An arginine on a surface loop marked the middle of the site, on the bulb-type lectin domain of the Arabidopsis thaliana G-type lectin S-receptor-like serine/threonine-protein kinase At1g11410. The binder was an antibody Fv. All structures and outcomes here were computed, and none was checked by experiment.

Target: DNTILRSQSLKDGDVIYSEGKRFAFGFFSLGNSKLRYVGIWYAQVSEQTIVWVANRDHPINDTSGLIKFSTRGNLCVYASGNGTEPIWSTDVIDMIQEPALVAKLSDLGNLVLLDPVTGKSFWESF

Starting Fv: VH: EVQLVQSGAEVKKPGESLKISCKGSGYTFTNYHIGWVRQMPGKGLEWMGYISPKNGNTRYSEKFKVQVTISADKSISTAYLQWSSLKASDTAMYYCARINKKSEEFYYFDVWGQGTLVTVSS VL: DIVMTQTPLSLSVTPGQPASISCRSSQSLLYYGIFQHLHWYLQKPGQSPQLLIYEASKRASGVPDRFSGSGSGTDFTLKISRVEAEDVGVYYCMQSLQAPLTFGQGTKVEIK

Here is the predicted structure of the unmutated complex.
């Protein structure tokens, strides 16, 4: 599945794939590090090939992280599942957003925050 | 000390324009939204809308969307509520209040201005 | 719009006795199973509203521990364990789950 809905979350170990399965989004570690990052990688090669990192400056030091939409409507990364302050946010929604947006991973390796009815893009990872 | 200080009471006639102000101090103005709340005489609280001073984005209650304009000048840490043509039914107390925009999960008014009484009568 | 309904609308309390105010929402204010988007404000006579309780149960800074909030989903309660003279005023609940932000009608608390 290539889409994250407002009602969904991704735990460490959950992965979404682009439609053609060329790209993946979820948690990863660089090399042998225990530090966890959220981002996009090339899914069809054995060598770790990272194309984008969300929480670049704020790695998570265990597997307690969570990816979900905040109440405001941004896609966010939290260091724990019961935290109220994200360590990373798309940060494009200043107001409580209606209708709810979705996050979709494209076969171009781009994560897009969009209105599912109109297709309007509000944020892109690239 | 975090404060929101509003402009003074106004007595106006129907059809006149009015712009009231809300000046924030003691904090980084662009880190918080400013909301406006109306209280008609003897009545409860009604949310009118809010503004992000950082970028000027606004959200209005549908009831107030065409009746007022919310704006801000971040260079002087001030938000505004403005009418182009007042009506007698606009007679009310108007509060500004601060909303912490850093909270992705919760929007609530943590600091309130003292209120601006607007009286519209012939 | 989410409708917030408070009961009672008026409450006369003997000093030192408990008080309880109910707030009901037209839809659940629970987000992602843990976030309660319900807040309480007190407007003392002649004053601006002030934040009392946020996230259903958390006391704002400087709020005495005789105030407590509880509830989940659509049903919320504010309790004052021992009402004091300084507690008089109008109490409002407010939801922040979605725009427009909406308040209850208010509950006027008076001392007998």
């Amino acid at each position: 599945d290539n889409t994250i809905l407002r009602s969904q979350s991704l735990k460490d170990g959950d992965v979404i794939y682009s439609e053609g399965k060329r790209f993946a989004f979820g948690f990863f570690s660089l090399g042998n590090s225990k530090l966890r990052y959220v981002g996009i990688w090339y899914a069809q090669v054995s060598e770790q090939t990272i194309v984008w990192v969300a929480n670049r400056d704020h790695p998570i030091n265990d597997t307690s992280g969570l990816i979900k939409f905040s109440t405001r409507g941004n896609l966010c990364v939290y260091a724990s599942g019961n935290g109220t302050e994200p360590i990373w946010s798309t940060d494009v929604i200043d107001m409580i957003q209606e209708p709810a947006l979705v996050a979709k991973l494209s076969d171009l390796g781009n994560l897009v925050l969009l209105d599912p009815v109109t297709g309007k893009s509000f944020w892109e990872s690239f | 000390e975090v404060q929101l200080v509003q402009s003074g009471a106004e007595v106006k006639k129907p059809g006149e324009s009015l712009k009231i102000s809300c000046k924030g101090s003691g904090y980084t103005f662009t880190n918080y939204h400013i909301g406006w709340v109306r209280q008609m005489p003897g009545k409860g609280l009604e949310w009118m809308g809010y503004i992000s001073p950082k970028n000027g984005n606004t959200r209005y209650s549908e009831k107030f969307k065409v009746q007022v304009t919310i704006s801000a000048d971040k260079s002087i840490s001030t938000a505004y509520l403005q009418w182009s043509s007042l009506k007698a039914s606009d007679t009310a107390m108007y509060y500004c209040a601060r909303i912490n925009k850093k909270s992705e999960e919760f929007y609530y008014f943590d600091v309130w201005g003292q209120g601006t009484l607007v009286t519209v009568s012939s | 719009d989410i409708v917030m309904t408070q009961t009672p609308l008026s409450l006369s309390v003997t000093p030192g006795q408990p008080a309880s105010i109910s707030c009901r929402s037209s839809q659940s204010l629970l987000y992602y199973g843990i976030f309660q988007h319900l807040h309480w404000y007190l407007q003392k006579p002649g004053q601006s509203p002030q934040l009392l309780i946020y996230e259903a149960s958390k006391r704002a800074s400087g709020v005495p521990d005789r105030f407590s909030g509880s509830g989940s989903g659509t049903d919320f309660t504010l309790k004052i364990s021992r009402v004091e003279a300084e507690d008089v005023g109008v109490y409002y609940c407010m939801q922040s789950l979605q725009a427009p932000l909406t308040f209850g009608q208010g509950t006027k608390v008076e001392i007998k």

Binder residues carry H: or L: for the heavy or light chain, numbered sequentially along each, and unprefixed residues are the target's. In the starting design, the first template, CDR-H3 lay along Ser70, Thr71 and Arg72. CDR-H1 and CDR-H2 met the loop from Asp94 to Glu98, while CDR-L1 covered the flank around Lys68.

The first variant was H:Ser52→Lys + H:Glu104→Lys + L:Gln98→His. The serine and glutamine only grazed the target, whereas H:Glu104 formed a salt bridge with Arg72, hydrogen-bonded to Ser70, Asn74 and Ser89, and rested on Cys76 and Pro86. It ranked far worse, with no reliable binding pose. Placing a positive charge beside Arg72 was a plausible cause, though not an isolated one.

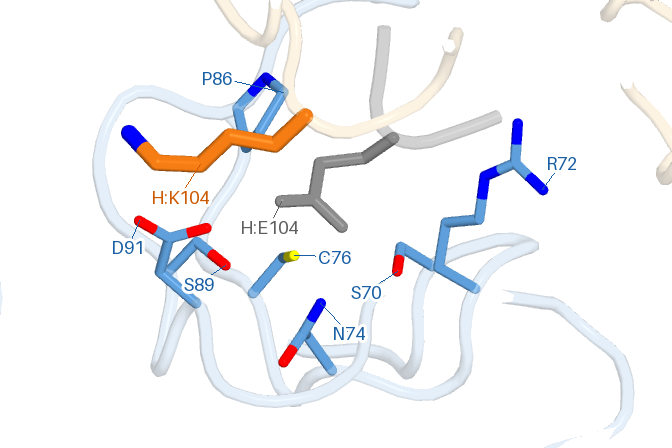
H:Glu104→Lys, with the old side chain gray, the new one orange, and target residues including Arg72, Asn74 and Asp91 blue. These views use one predicted model apiece and draw its polar contacts as dashes; only those that persist from model to model count as bonds in the text.

H:Glu104→Pro + H:Tyr107→Phe replaced the same glutamate and a tyrosine that hydrogen-bonded to Arg72 and the Asp94 backbone and leaned on Ile96. The pair was predicted to be harmless but no improvement, and was not kept. Proline still lay against Ser70, Cys76 and Pro86, and phenylalanine settled against Arg72, so packing may have offset the lost polar bonds.

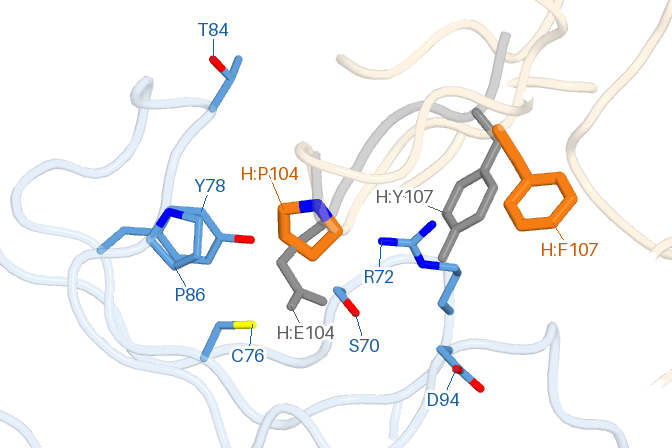
H:Glu104→Pro + H:Tyr107→Phe with Ser70, Arg72, Cys76, Pro86 and Asp94.

Next came H:Glu104→Asp + L:Tyr31→Gln + L:Ala99→Val. Besides shortening the glutamate and enlarging a peripheral alanine, it removed a tyrosine that bonded to the backbones of Arg6 and Phe69 and covered Ser70 and Thr71. Predicted affinity fell sharply. The Fv could not be placed with confidence, perhaps because two neighbouring sets of contacts were disturbed together.

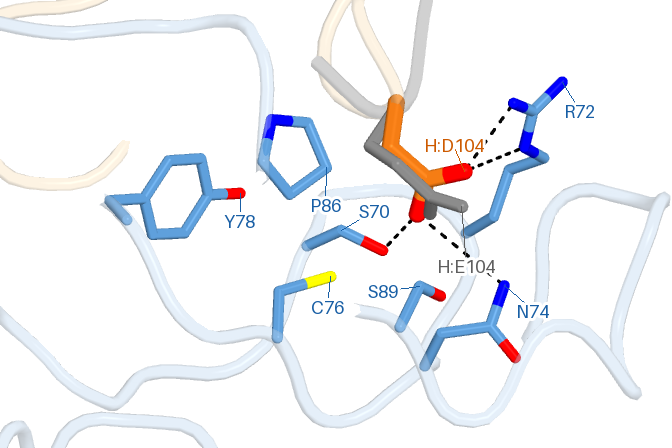
H:Glu104→Asp among Ser70, Arg72, Asn74 and Ser89.

H:Glu104→Tyr, alone, exchanged the acidic partner of Arg72 for an aromatic ring. This was predicted to be very harmful, and no dependable pose emerged. In this template the loop apparently could not accommodate the ring while giving up the carboxylate's bonds.

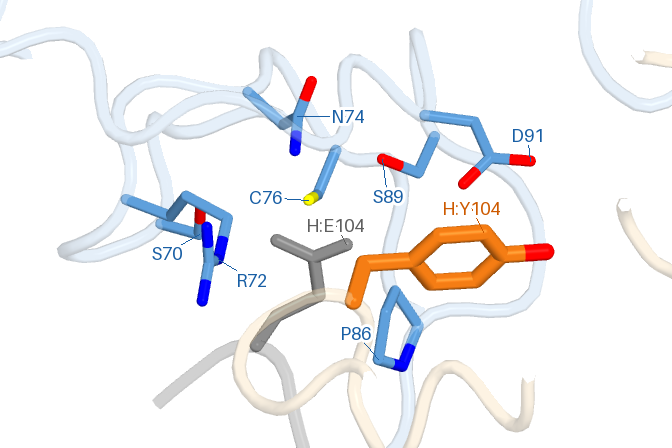
H:Glu104→Tyr with Arg72, Cys76, Pro86 and Asp91.

H:His33→Val + H:Arg59→Trp + H:Glu105→Tyr altered all three heavy-chain CDRs. The histidine had bonded to the Asp94 backbone, the arginine had paired with Glu98, and the glutamate had engaged Lys68, Thr71 and Tyr78. The modelled interface deteriorated badly, leaving no trustworthy arrangement. Losing polar anchors across the site probably mattered, but their shares could not be separated.

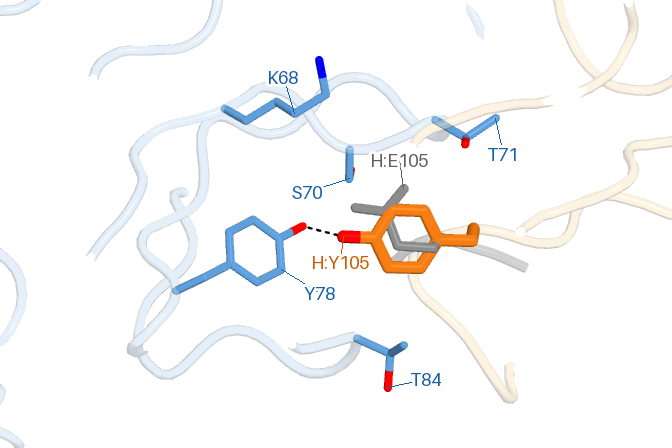
H:Glu105→Tyr beside Lys68, Thr71 and Tyr78.

H:Asn100→Leu changed a residue that only brushed Arg72. Predicted affinity held about level, and the template stayed. Leucine was equally marginal to the interface, which may explain the tolerance, although the salt bridge from H:Glu104 to Arg72 disappeared.

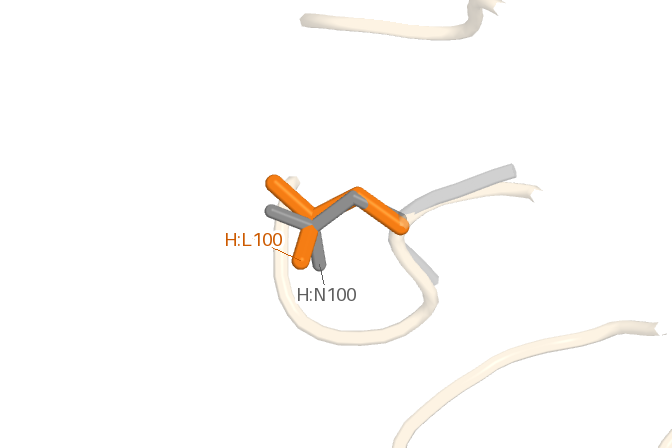
H:Asn100→Leu, with no target residue near enough to draw.

In CDR-H2, H:Asn55→Tyr replaced a hydrogen-bond partner of Asp94. The variant ranked worse. The ring lay against Asp94 without that bond, and contacts shifted elsewhere, with H:Tyr107 leaving Ile96. A small amide probably suited the carboxylate better than an aromatic face did.

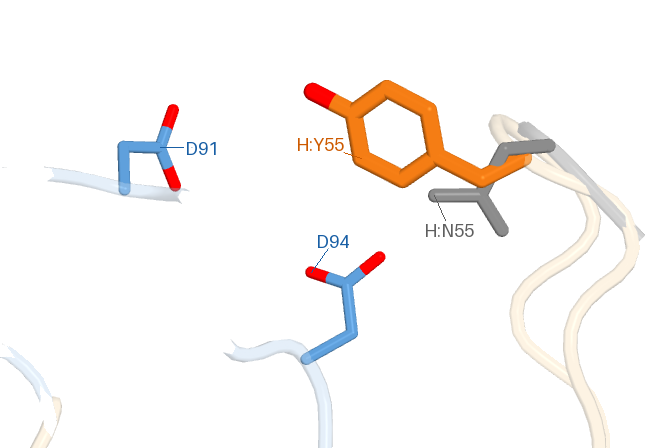
H:Asn55→Tyr with Asp91 and Asp94.

H:Thr58→Val + H:Glu104→His + L:Phe35→Ser + L:Ala99→His involved two fringe residues, the glutamate at Arg72, and a phenylalanine resting on Lys68 and Thr84. The set was expected to hurt severely and gave no convincing pose. Losing the glutamate or the phenylalanine seemed a likelier cause than either fringe substitution.

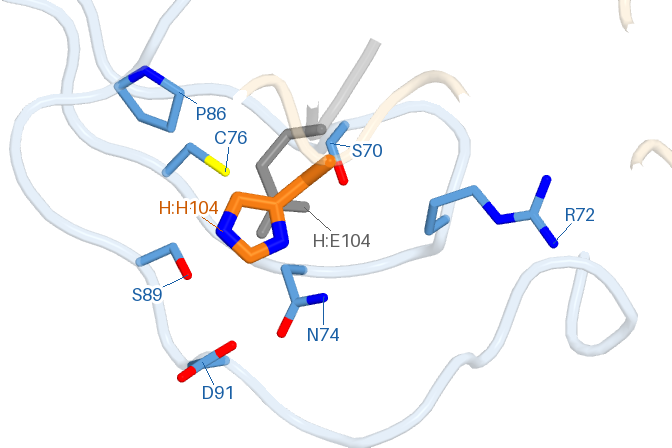
H:Glu104→His among Ser70, Arg72, Asn74 and Asp91.

H:Lys101→Glu + H:Ser103→Asn + H:Glu104→Tyr + H:Tyr107→Asp rewrote much of CDR-H3. All four old residues had bonded to Arg72, the first two through their backbones. Predicted affinity rose, and this variant became the template. Positions H:101 and H:103 kept their backbone bonds, and H:Asp107 now supplied the salt bridge to Arg72. H:Tyr104 spread over Ser70, Cys76, Pro86 and Ser89 and hydrogen-bonded to Asp91, where the glutamate had faced a like charge. Since that tyrosine had been very harmful alone, its companions evidently made the difference, possibly by giving Arg72 another acidic partner.

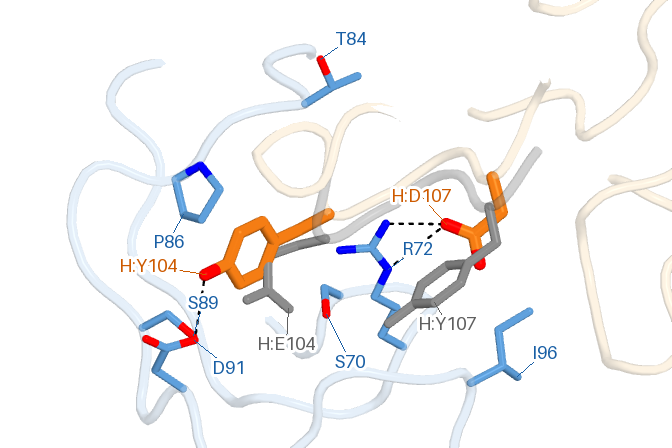
H:Glu104→Tyr + H:Tyr107→Asp with Arg72, Pro86, Asp91 and Ile96.

H:His33→Asn + H:Glu105→Leu replaced the histidine against Asp94 and Met95 and the glutamate linking Lys68, Thr71 and Tyr78. The modelled interface deteriorated. The Fv took a different pose, with H:Leu105 against the stretch from Ser121 to Glu124 and H:Asn33 making no stable contact. Leucine could not reproduce the glutamate's polar bonds, which may have encouraged the move.

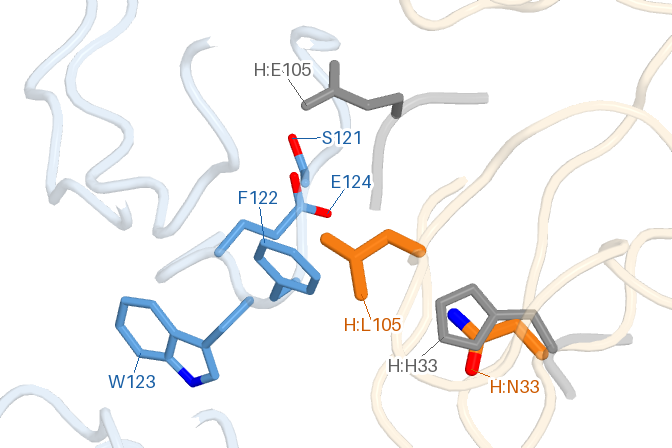
H:His33→Asn + H:Glu105→Leu, with the template superposed on the variant, near Ser121, Phe122, Trp123 and Glu124.

H:Tyr104→Pro removed the ring that covered Pro86 and reached Asp91. It ranked far worse, and no pose could be assigned reliably. Proline had been tolerated alongside H:Phe107 in the starting loop, so the needs of this position seemed to depend on its neighbours.

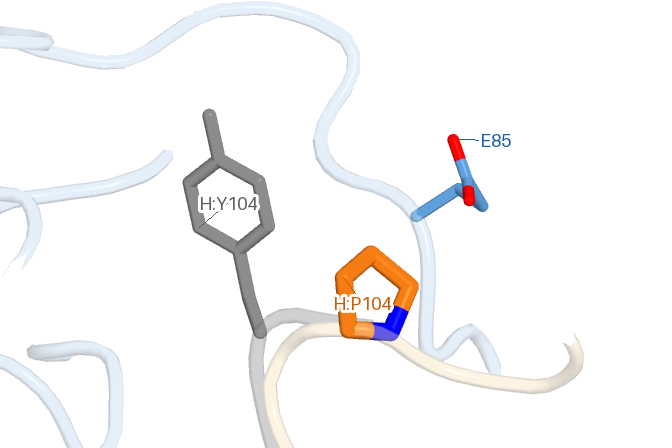
H:Tyr104→Pro, with the template superposed on the variant, near Glu85.

In H:His33→Ser + H:Asn103→Ser + H:Tyr104→Asp + H:Glu105→Asp, the old residues' partners included Asp94, Arg72, Pro86 and Lys68, respectively. A steep fall in predicted affinity followed, without a credible pose. Every side chain became shorter, so several contacts may have slipped out of reach together.

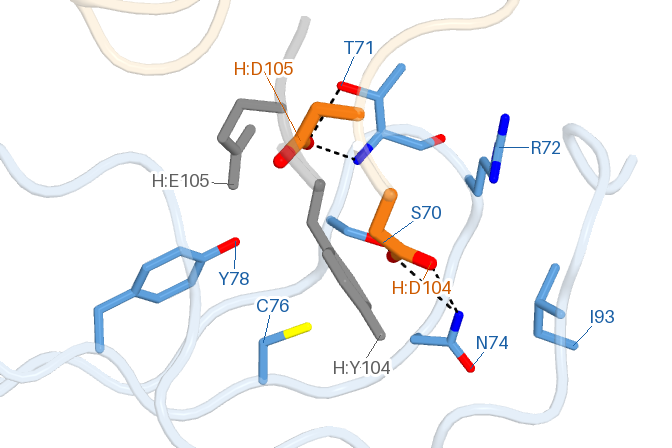
H:Tyr104→Asp + H:Glu105→Asp with Ser70, Thr71, Arg72 and Tyr78.

H:Asn100→Leu + H:Phe106→Tyr + L:Ser96→Asp changed an asparagine whose backbone now bonded to Arg72, a ring resting on Thr84, and a serine at the margin of Thr71 and Ile96. The combination was predicted to be helpful and was carried forward. H:Leu100 kept its backbone bond, and the backbones of H:Tyr104 and H:Tyr106 also engaged Arg72, although H:Tyr104 lost its bond to Asp91. L:Asp96 remained peripheral. A closer fit of the loop around the arginine was a likely reason, but no single substitution could take the credit.

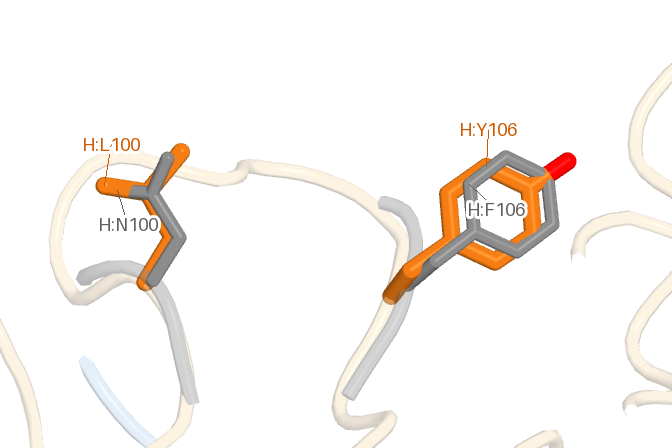
H:Asn100→Leu + H:Phe106→Tyr, with the template superposed on the variant and no target residue near enough to draw.

H:Tyr104→Asp replaced the ring, now lying on Pro86 and Ser89, with a short acid. This was expected to hurt. Aspartate kept the backbone bonds and added hydrogen bonds to Ser70 and Asn74, but H:Glu101 came close to Asp91, and H:Arg59 lost its salt bridge with Glu98. Extra negative charge in an already acidic loop may have outweighed the new bonds.

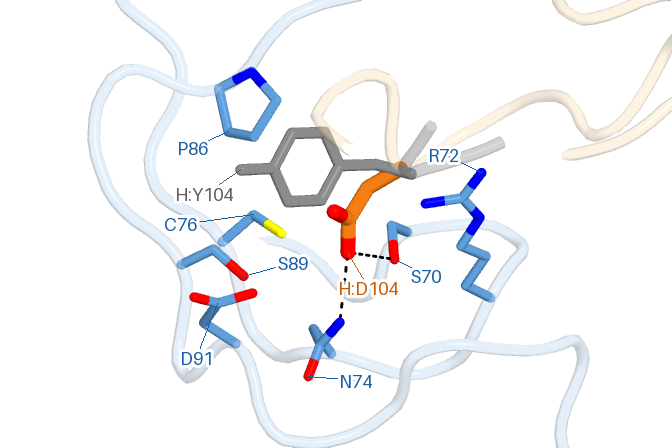
H:Tyr104→Asp among Ser70, Asn74, Pro86, Ser89 and Asp91.

In CDR-L3, L:Gln98→Lys + L:Ala99→Ser changed a glutamine that skimmed Ile96 and an alanine packed against it. The variant ranked slightly better and became the template. Serine kept the packing and lysine only approached Ile96 and Glu98, while H:Tyr50 lost its bond to the Ile96 backbone and H:Arg59 its pairing with Glu98. These contacts did not explain the small gain.

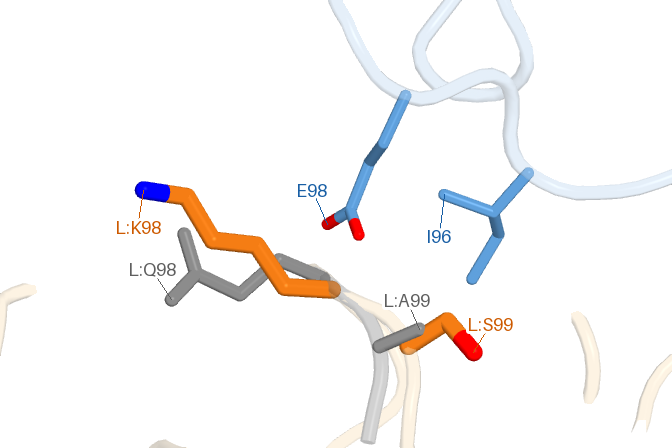
L:Gln98→Lys + L:Ala99→Ser beside Ile96 and Glu98.

L:Tyr32→Gly removed a CDR-L1 side chain that lay against Ser9 and Lys68. The modelled interface improved, and the substitution was kept. Glycine made no lasting contact, both H:Glu105 and L:Phe35 let go of Lys68, and L:Ser99 left Ile96. Such losses offered no explanation, though glycine might have let the loop relax.

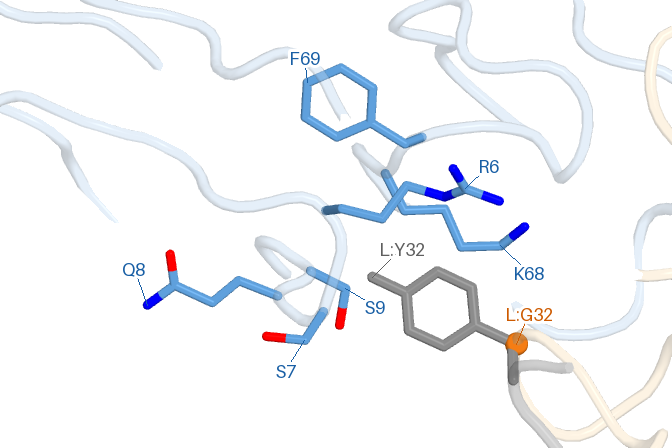
L:Tyr32→Gly with Arg6, Ser9, Lys68 and Phe69.

H:Asn57→Val replaced an amide that by now hydrogen-bonded to Asp94 and touched Met95. Predicted affinity fell. Valine preserved the Met95 contact but could not donate the hydrogen bond, a loss that new contacts elsewhere, with Asp91 and Tyr78, apparently did not repay.

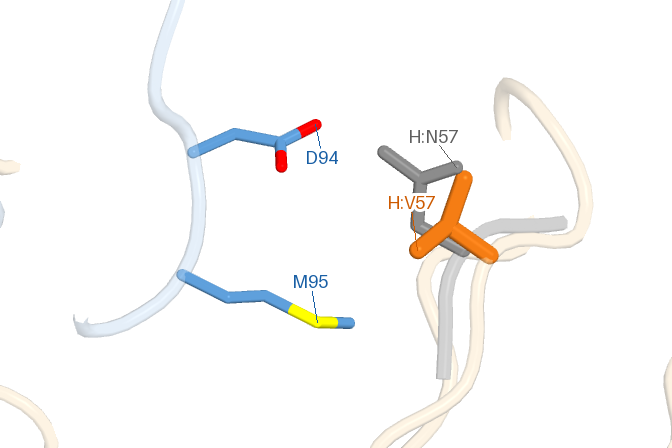
H:Asn57→Val beside Asp94 and Met95.

The best design was therefore the template completed by L:Tyr32→Gly, which ranked far better than the start and had a confidently predicted interface. It also carried H:Asn100→Leu + H:Lys101→Glu + H:Ser103→Asn + H:Glu104→Tyr + H:Phe106→Tyr + H:Tyr107→Asp + L:Ser96→Asp + L:Gln98→Lys + L:Ala99→Ser.

Final Fv: VH: EVQLVQSGAEVKKPGESLKISCKGSGYTFTNYHIGWVRQMPGKGLEWMGYISPKNGNTRYSEKFKVQVTISADKSISTAYLQWSSLKASDTAMYYCARILEKNYEYDYFDVWGQGTLVTVSS VL: DIVMTQTPLSLSVTPGQPASISCRSSQSLLYGGIFQHLHWYLQKPGQSPQLLIYEASKRASGVPDRFSGSGSGTDFTLKISRVEAEDVGVYYCMQDLKSPLTFGQGTKVEIK

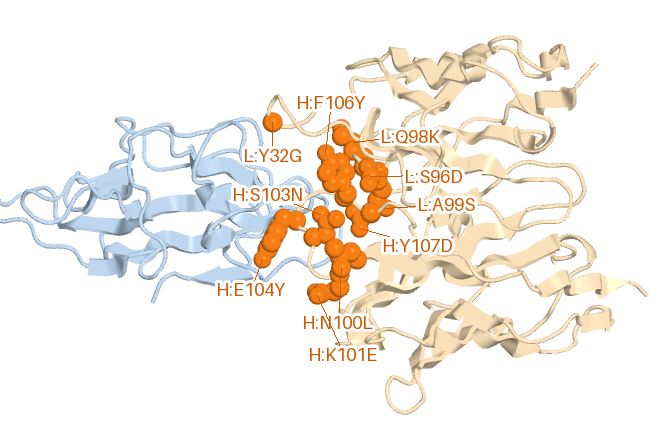
The whole final complex, with the target pale blue, the binder pale orange, and side chains that differ from the start as orange spheres.

Overall, the predictions favored a CDR-H3 that surrounded Arg72 with backbone hydrogen bonds and offered it an acid, in the best design H:Asp107. In that setting they preferred tyrosine at H:104, lying over Pro86 and Ser89. They also favored small amides at H:55 and H:57 to hydrogen-bond with Asp94. The best design retained H:Glu105 at Thr71 and Tyr78, H:His33 and H:Arg59 along Asp94 to Ile96, and the aromatic L:Tyr31 and L:Phe35 at Thr71 and Thr84, although these were only ever changed in combinations. The ring at L:32 and the Lys68 contacts appeared dispensable. The predictions argued against bulky or nonpolar replacements for the amides facing Asp94, against stripping polar anchors from several loops at once, and against choosing H:104 without regard to the rest of its loop.